# Editing a minibinder against an Fe2OG dioxygenase domain-containing protein

The target is an Fe2OG dioxygenase domain-containing protein from Pentapetalae.

Target sequence: MLYAEIELSLSLSLCGSKTMHSYTEKLSELDQMIRRMILESLGTTSRRLRVMKYAAPRTTDDQIGLAPHTDKIFLTILCQNDVHGLQVQTKHGEWFSARPSPNSFTVMIGDSLYAWVNGSLHSLCHQVMISGNEVRYSAALFSIPKGGYIIKAPNELVDEEHPLLFQAL

Starting minibinder: MTAREFGDLLARRFRRLYPGSSARYDSEVQDGRMVIHRWSLYRRKDGVRLRLTVDVFSFVDDPVPQLRRFKQEEVPP

Computed backbone of the complex, before any changes:
Amino acid sequence: MLYAEIELSLSLSLCGSKTMHSYTEKLSELDQMIRRMILESLGTTSRRLRVMKYAAPRTTDDQIGLAPHTDKIFLTILCQNDVHGLQVQTKHGEWFSARPSPNSFTVMIGDSLYAWVNGSLHSLCHQVMISGNEVRYSAALFSIPKGGYIIKAPNELVDEEHPLLFQAL
Amino acid sequence: MTAREFGDLLARRFRRLYPGSSARYDSEVQDGRMVIHRWSLYRRKDGVRLRLTVDVFSFVDDPVPQLRRFKQEEVPP
């Protein structure tokens, strides 16, 4: 439903830009809130918004919409319509379907943040698997570190049992 | 750090960021091999009361947080 509401809003905003601008502002505020809750300080980061459409399969067979990968950046904040597709891989190689939740945002940790938090948060391998006859839409906000900035993890994520594995660059 | 501990950390940081806010641990639910911890975080913005629902996921046999889900909604006063 969230992505379907976004698509409806985008369709209406093709006649005007206020709805898209308002949505972008709400997403940016949520991004800042989430980053401040996870990180010790606000980093100097770039943000990139990407909207994706995964066509419905022509058959009942599942199709790969996006091949297995990890995100290389700090954070990905993802929202979608109420169509399943995101799968995450366990450490044992099993795939788990992340079911959509209406009007919610899924936050995934990227490889860069995994390194900075000394492995205290997993950077998950994930894919998009498309099935059924419904179109999947998603919007992803990527947080990318700027060079030369040091991002400090909360002290609670670095301790004697989880010593710092990486040095700040 | 476990999923419960991580969510408790997020709740503490939320309360620090927003004076007068509150946080509540709501539930732990097992859904197959996933364990889902839920918090409700409340704050005011421009006279409107907002609830941020935070889910932190782990697998039954791996307590390290795997996935996080956030939902913000307006709530009655």
């Amino acid at each position: 439903m969230l992505y379907a509401e976004i698509e409806l809003s985008l369709s209406l905003s093709l006649c005007g830009s206020k709805t898209m601008h308002s949505y972008t502002e709400k997403l940016s505020e949520l991004d800042q809130m989430i980053r401040r809750m996870i990180l010790e300080s606000l980093g100097t980061t770039s943000r990139r918004l990407r909207v994706m459409k995964y066509a419905a399969p022509r058959t009942t067979d599942d199709q790969i919409g996006l091949a297995p990968h990890t995100d290389k950046i700090f954070l990905t904040i993802l929202c979608q319509n109420d169509v399943h597709g995101l799968q995450v891989q366990t450490k044992h190689g099993e795939w788990f379907s992340a079911r959509p939740s209406p009007n919610s945002f899924t936050v995934m940790i990227g490889d860069s943040l995994y390194a900075w938090v000394n492995g205290s948060l997993h950077s998950l391998c994930h894919q998009v698997m498309i099935s059924g006859n419904e179109v999947r839409y998603s919007a992803a906000l990527f947080s990318i570190p700027k060079g030369g900035y040091i991002i400090k993890a909360p002290n609670e994520l670095v301790d004697e049992e989880h010593p710092l594995l990486f040095q700040a660059l | 750090m476990t999923a419960r501990e991580f969510g408790d950390l997020l709740a503490r940081r939320f309360r620090r960021l927003y004076p007068g806010s509150s946080a509540r641990y709501d539930s732990e639910v097992q859904d197959g091999r996933m364990v889902i911890h839920r918090w409700s975080l409340y704050r005011r913005k421009d006279g409107v009361r907002l609830r941020l629902t935070v889910d932190v996921f782990s697998f039954v046999d791996d307590p390290v947080p795997q996935l996080r889900r956030f939902k913000q909604e307006e709530v009655p006063p």

All structures and binding effects described here came from computation rather than measurement.

## The binder's second and fourth strands

The first step put glutamine in place of Met34, on the binder's second strand, and predicted binding improved. Methionine had made no lasting contact with the target, and glutamine only grazed target Ser97. A polar side chain may suit such a peripheral site, although new contacts also appeared along the binder's helix. This design became the current lead.

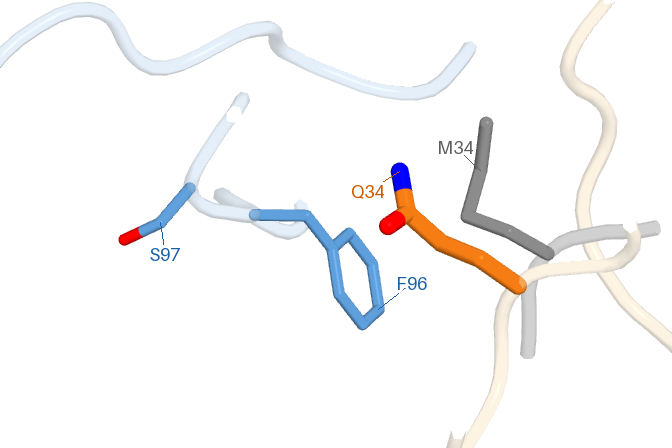
Glutamine in place of binder Met34 near target Phe96 and Ser97, with the old side chain gray, the new one orange and target residues blue. The close-ups each come from a single predicted structure, whose polar contacts are dashed; the text goes by what most predictions agree on, which may be fewer bonds.

With asparagine in place of Lys45, on the same strand, predicted binding was unchanged. Lysine had formed a salt bridge with target Glu29, which the shorter, neutral asparagine gave up. That charge pair seemed dispensable, but the edit brought no gain and Lys45 stayed.

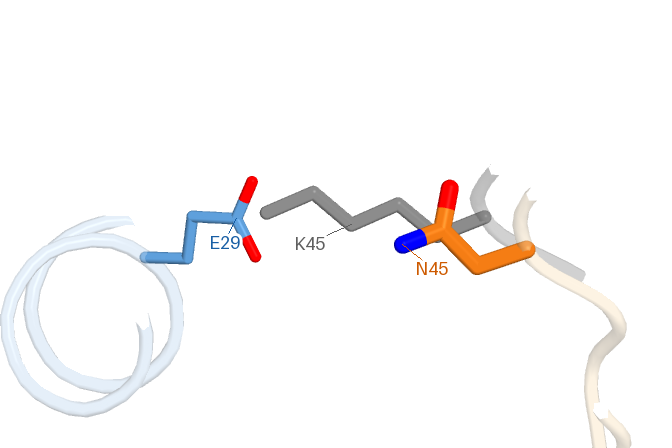
Asparagine in place of binder Lys45, with target Glu29.

Alanine in place of Arg68, on the fourth strand, raised predicted affinity. Arginine had rested against target Ile109 while its backbone hydrogen-bonded to that of target Val107. Alanine kept the backbone bond, suggesting that strand pairing mattered more here than a long, charged side chain. Binder Met1 also gained a backbone hydrogen bond with target Ser120. The edit joined Gln34 in the current lead.

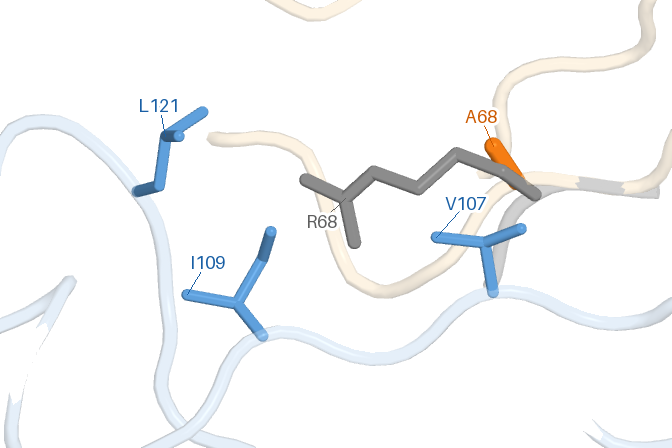
Alanine in place of binder Arg68, with target Val107, Ile109 and Leu121.

## The helix and the fourth strand

Proline in place of Arg13, in the binder's helix, reduced predicted binding sharply. Arginine had formed salt bridges with target Glu40 and Glu156 and hydrogen bonds to the backbone of target Met37 and Ile38. Proline kept only a nonpolar contact with Met37. Lacking a backbone NH, it may also have distorted the helix, so the loss could not be assigned to charge alone. Arg13 was retained.

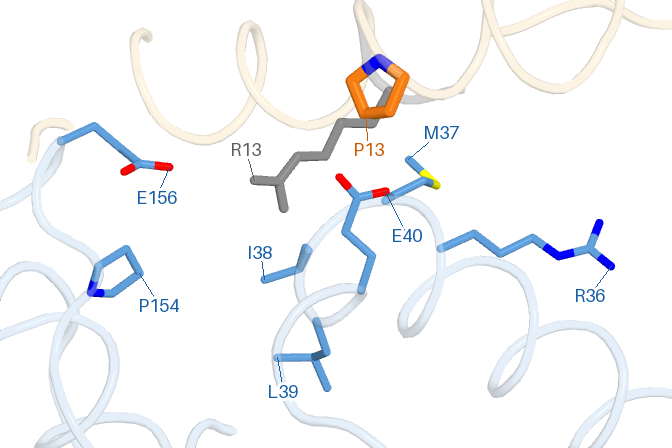
Proline in place of binder Arg13, with target Met37, Ile38, Glu40 and Glu156.

The next step placed asparagine in place of Gln66, on the fourth strand, and left predicted binding unchanged. Both amides lay against target Leu124. Neighboring contacts shifted, with binder Pro65 gaining a backbone hydrogen bond to target His122 while Met1 lost its bond to target Ser120. The current lead stood.

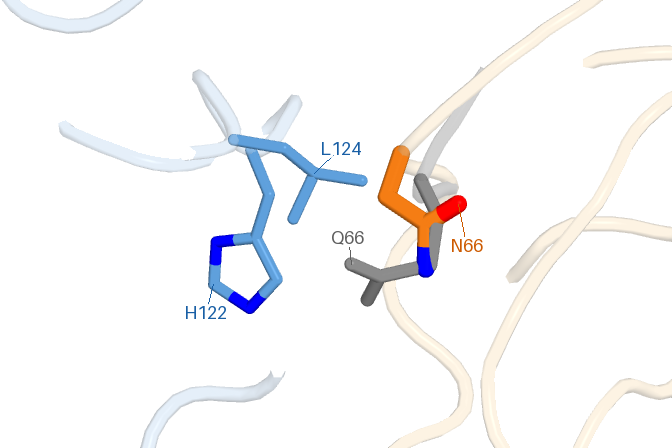
Asparagine in place of binder Gln66, with target His122 and Leu124.

Predicted affinity fell steeply with proline in place of the adjacent Leu67. Leucine had contacted target Thr106, whereas proline met target Val88, Met108 and Leu124. These nonpolar contacts apparently could not replace the fit of leucine, and proline's ring may also have strained the strand. The edit was dropped.

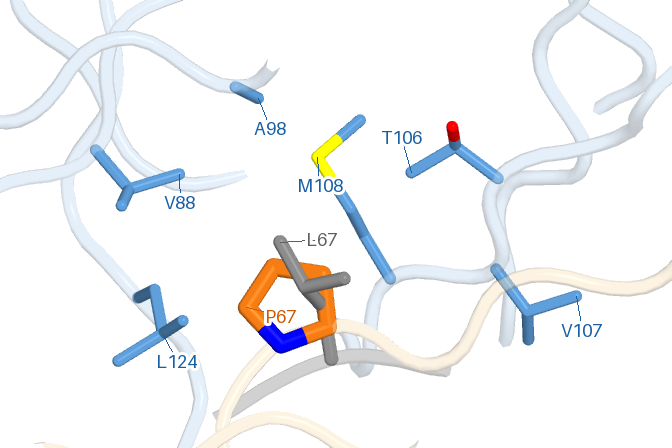
Proline in place of binder Leu67, with target Val88, Thr106, Met108 and Leu124.

Methionine in place of Gln66 made no appreciable difference to predicted binding. It kept the contact with target Leu124 and also reached target Val88. Extra hydrophobic contact from this position seemed to offer little, and the edit was not kept.

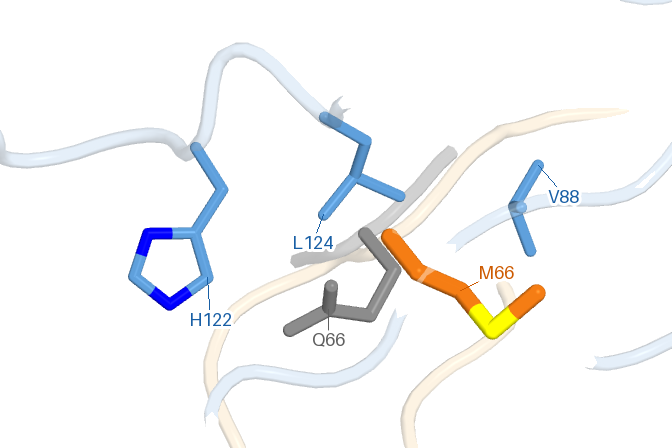
Methionine in place of binder Gln66, with target Val88, His122 and Leu124.

In the helix, phenylalanine in place of Leu10 greatly reduced predicted binding. Leucine had sat against target Met37, and the ring touched both Met37 and Ile38. However, binder Met1, Leu9 and Phe14 each lost contact with a target residue. The bulkier side chain may have nudged the helix out of position. Leu10 remained.

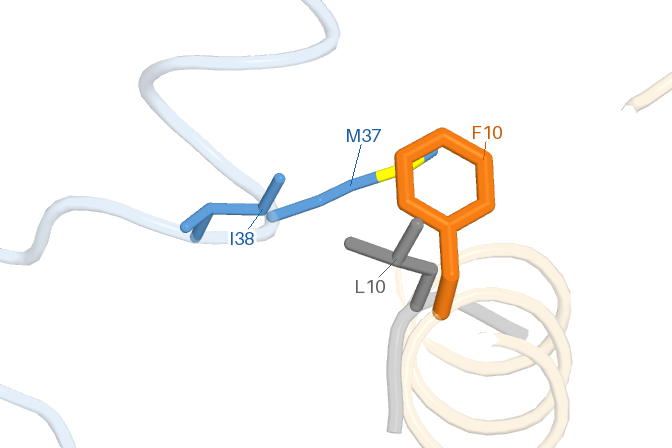
Phenylalanine in place of binder Leu10, with target Met37 and Ile38.

Predicted binding held steady with arginine in place of Lys71, on the fourth strand. Arginine preserved the positive charge and the contacts with target Asn103 and Ser104, but lost lysine's hydrogen bond to the backbone of target Pro102. That bond appeared to contribute little. The current lead kept its lysine.

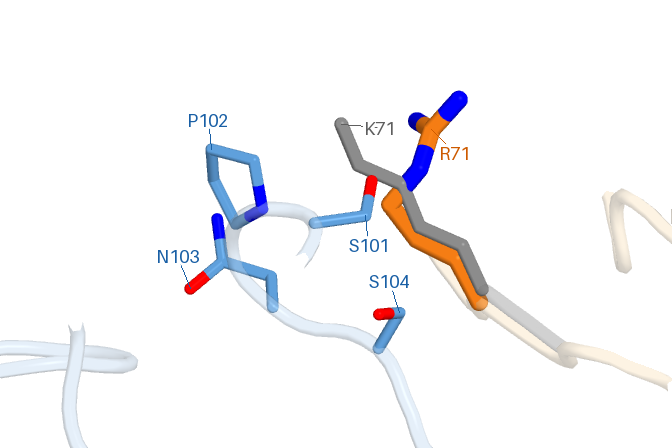
Arginine in place of binder Lys71, with target Pro102, Asn103 and Ser104.

## Leucines of the sheet and helix

Proline in place of Leu52, on the third strand, lowered predicted affinity. Leucine had only brushed target Leu30, Met33 and Met37, and proline made no persistent contact. Binder Met1, Arg69 and Lys71 lost interactions too, which suggested a disturbance of the binder's sheet that spread beyond the edited site. The edit was discarded.

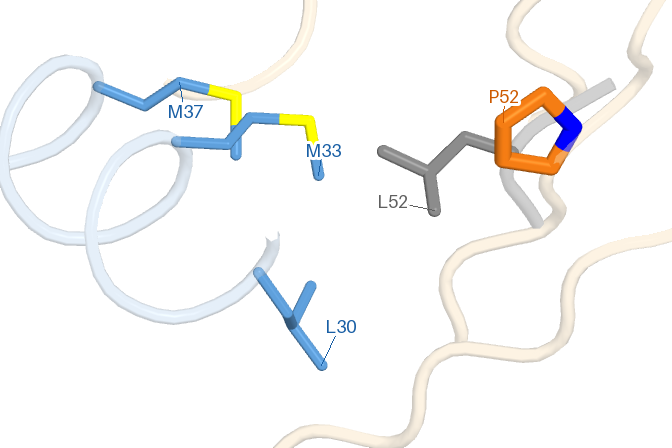
Proline in place of binder Leu52, with target Leu30, Met33 and Met37.

With proline in place of Leu9, in the helix, predicted binding was reduced. Leucine had leaned against Glu156 and Leu157 in a target loop, and proline engaged neither. Both the missing nonpolar surface and proline's tendency to break helices could have contributed. Leu9 was kept.

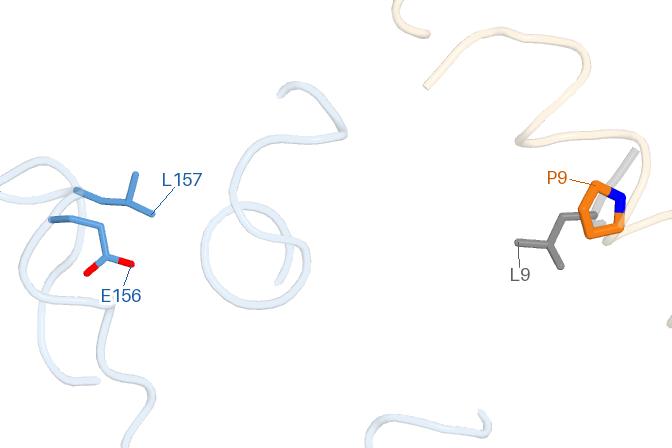
Proline in place of binder Leu9, with target Glu156 and Leu157.

Valine in place of Leu67 caused a large fall in predicted affinity. Where leucine had made steady contact with target Thr106, valine merely skimmed it and the surrounding Val88, Val107, Met108 and Leu124. Because valine favors strands, backbone strain was an unlikely explanation for both edits at this position. The site more probably needed leucine's reach and shape, which the current lead retained.

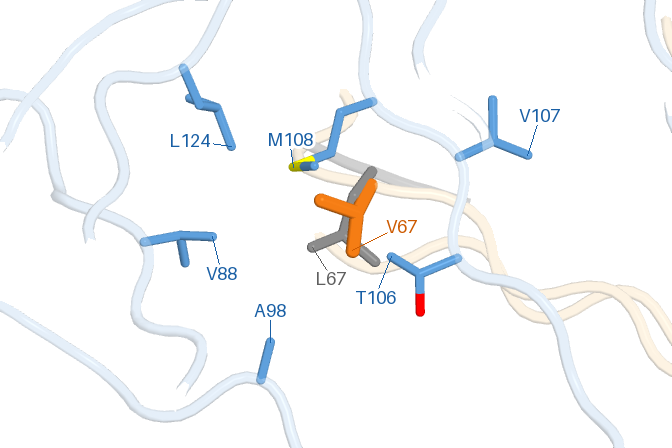
Valine in place of binder Leu67, with target Val88, Thr106, Val107, Met108 and Leu124.

## The loops and adjoining positions

Alanine in place of Asp61, in the loop preceding the fourth strand, strongly reduced predicted binding. Aspartate had hydrogen-bonded to target His92, which alanine's methyl group could not do. Binder Asp62 gained a salt bridge with target Lys91, but this did not make up the loss. The bond to His92 probably helped hold the loop in place, and Asp61 stayed.

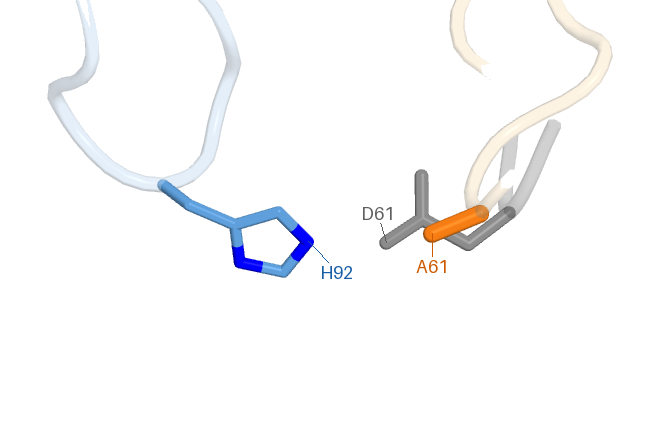
Alanine in place of binder Asp61, with target His92.

Predicted affinity rose with serine in place of Gln66. Serine made only faint contact with target Leu124, while binder Phe59 gained contact with target Val88. Since asparagine and methionine had changed little, a distinctly smaller side chain may have given the neighboring residues room to settle. Ser66 entered the current lead.

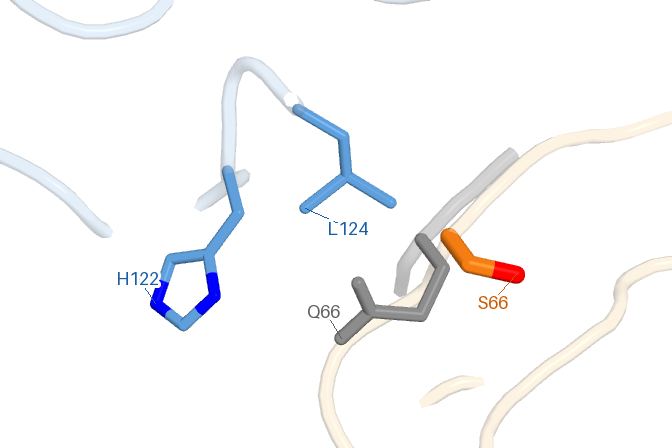
Serine in place of binder Gln66, with target His122 and Leu124.

Proline in place of Arg33, in a binder loop, reduced predicted binding severely. Arginine had only lightly touched target Glu94, yet with proline the binder could not be reliably positioned on the target. So faint a contact did not explain the result, and proline may instead have restricted the loop's shape. The edit was set aside.

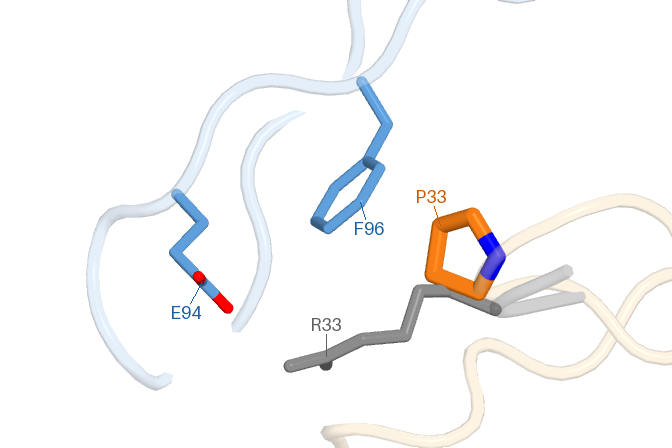
Proline in place of binder Arg33, with target Glu94 and Phe96.

Tyrosine in place of Phe14, in the helix, left predicted affinity essentially the same. Both rings lay against target Met33 and Met37, and the added hydroxyl made no new hydrogen bond to the target. The aromatic ring seemed sufficient, and Phe14 remained.

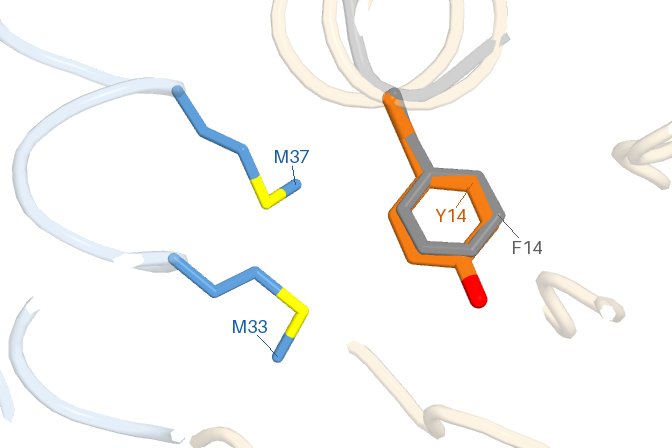
Tyrosine in place of binder Phe14, with target Met33 and Met37.

## The assembled interface

The best design carried glutamine in place of Met34, serine in place of Gln66 and alanine in place of Arg68. Its predicted binding was greatly improved over the start, and its interface was modelled with confidence.

Final sequence: MTAREFGDLLARRFRRLYPGSSARYDSEVQDGRQVIHRWSLYRRKDGVRLRLTVDVFSFVDDPVPSLARFKQEEVPP

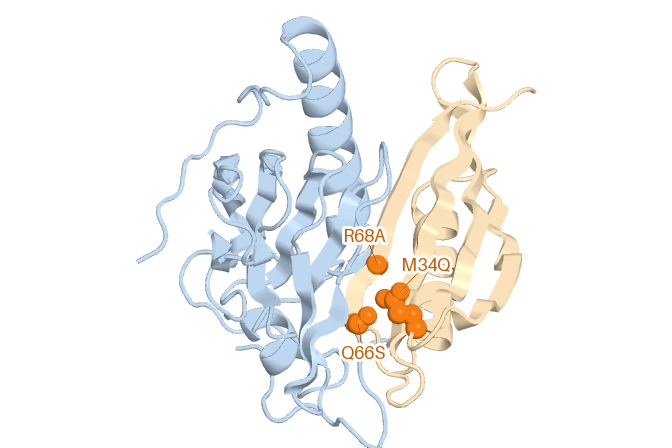
The final complex, with the target pale blue, the binder pale orange and the side chains that differ from the start as orange spheres.

On the binder's fourth strand, the predictions favored backbone pairing of Ala68 and Phe70 with target Val107 and Phe105. They favored leucine at position 67, against target Thr106, flanked by small side chains at 66 and 68. Nearby, binder Phe59 covered target Val88, Thr90 and Phe96, although it was never varied. Polar residues suited this side of the interface too: aspartate at binder position 61 for target His92, and glutamine at 34 beside target Phe96.

Along the binder's helix, the predictions favored leucine at position 9 for target Glu156 and Leu157, leucine at 10 for target Met37, and an aromatic ring at 14 for target Met33 and Met37. Arginine at 13 matched the negative charges of target Glu40 and Glu156. Binder positions 45 and 71 each tolerated the alternative tried. The predictions argued against a bulky ring at binder position 10, a shorter side chain at 67, loss of the hydrogen-bonding group at 61, and proline at 9, 13, 33, 52 or 67.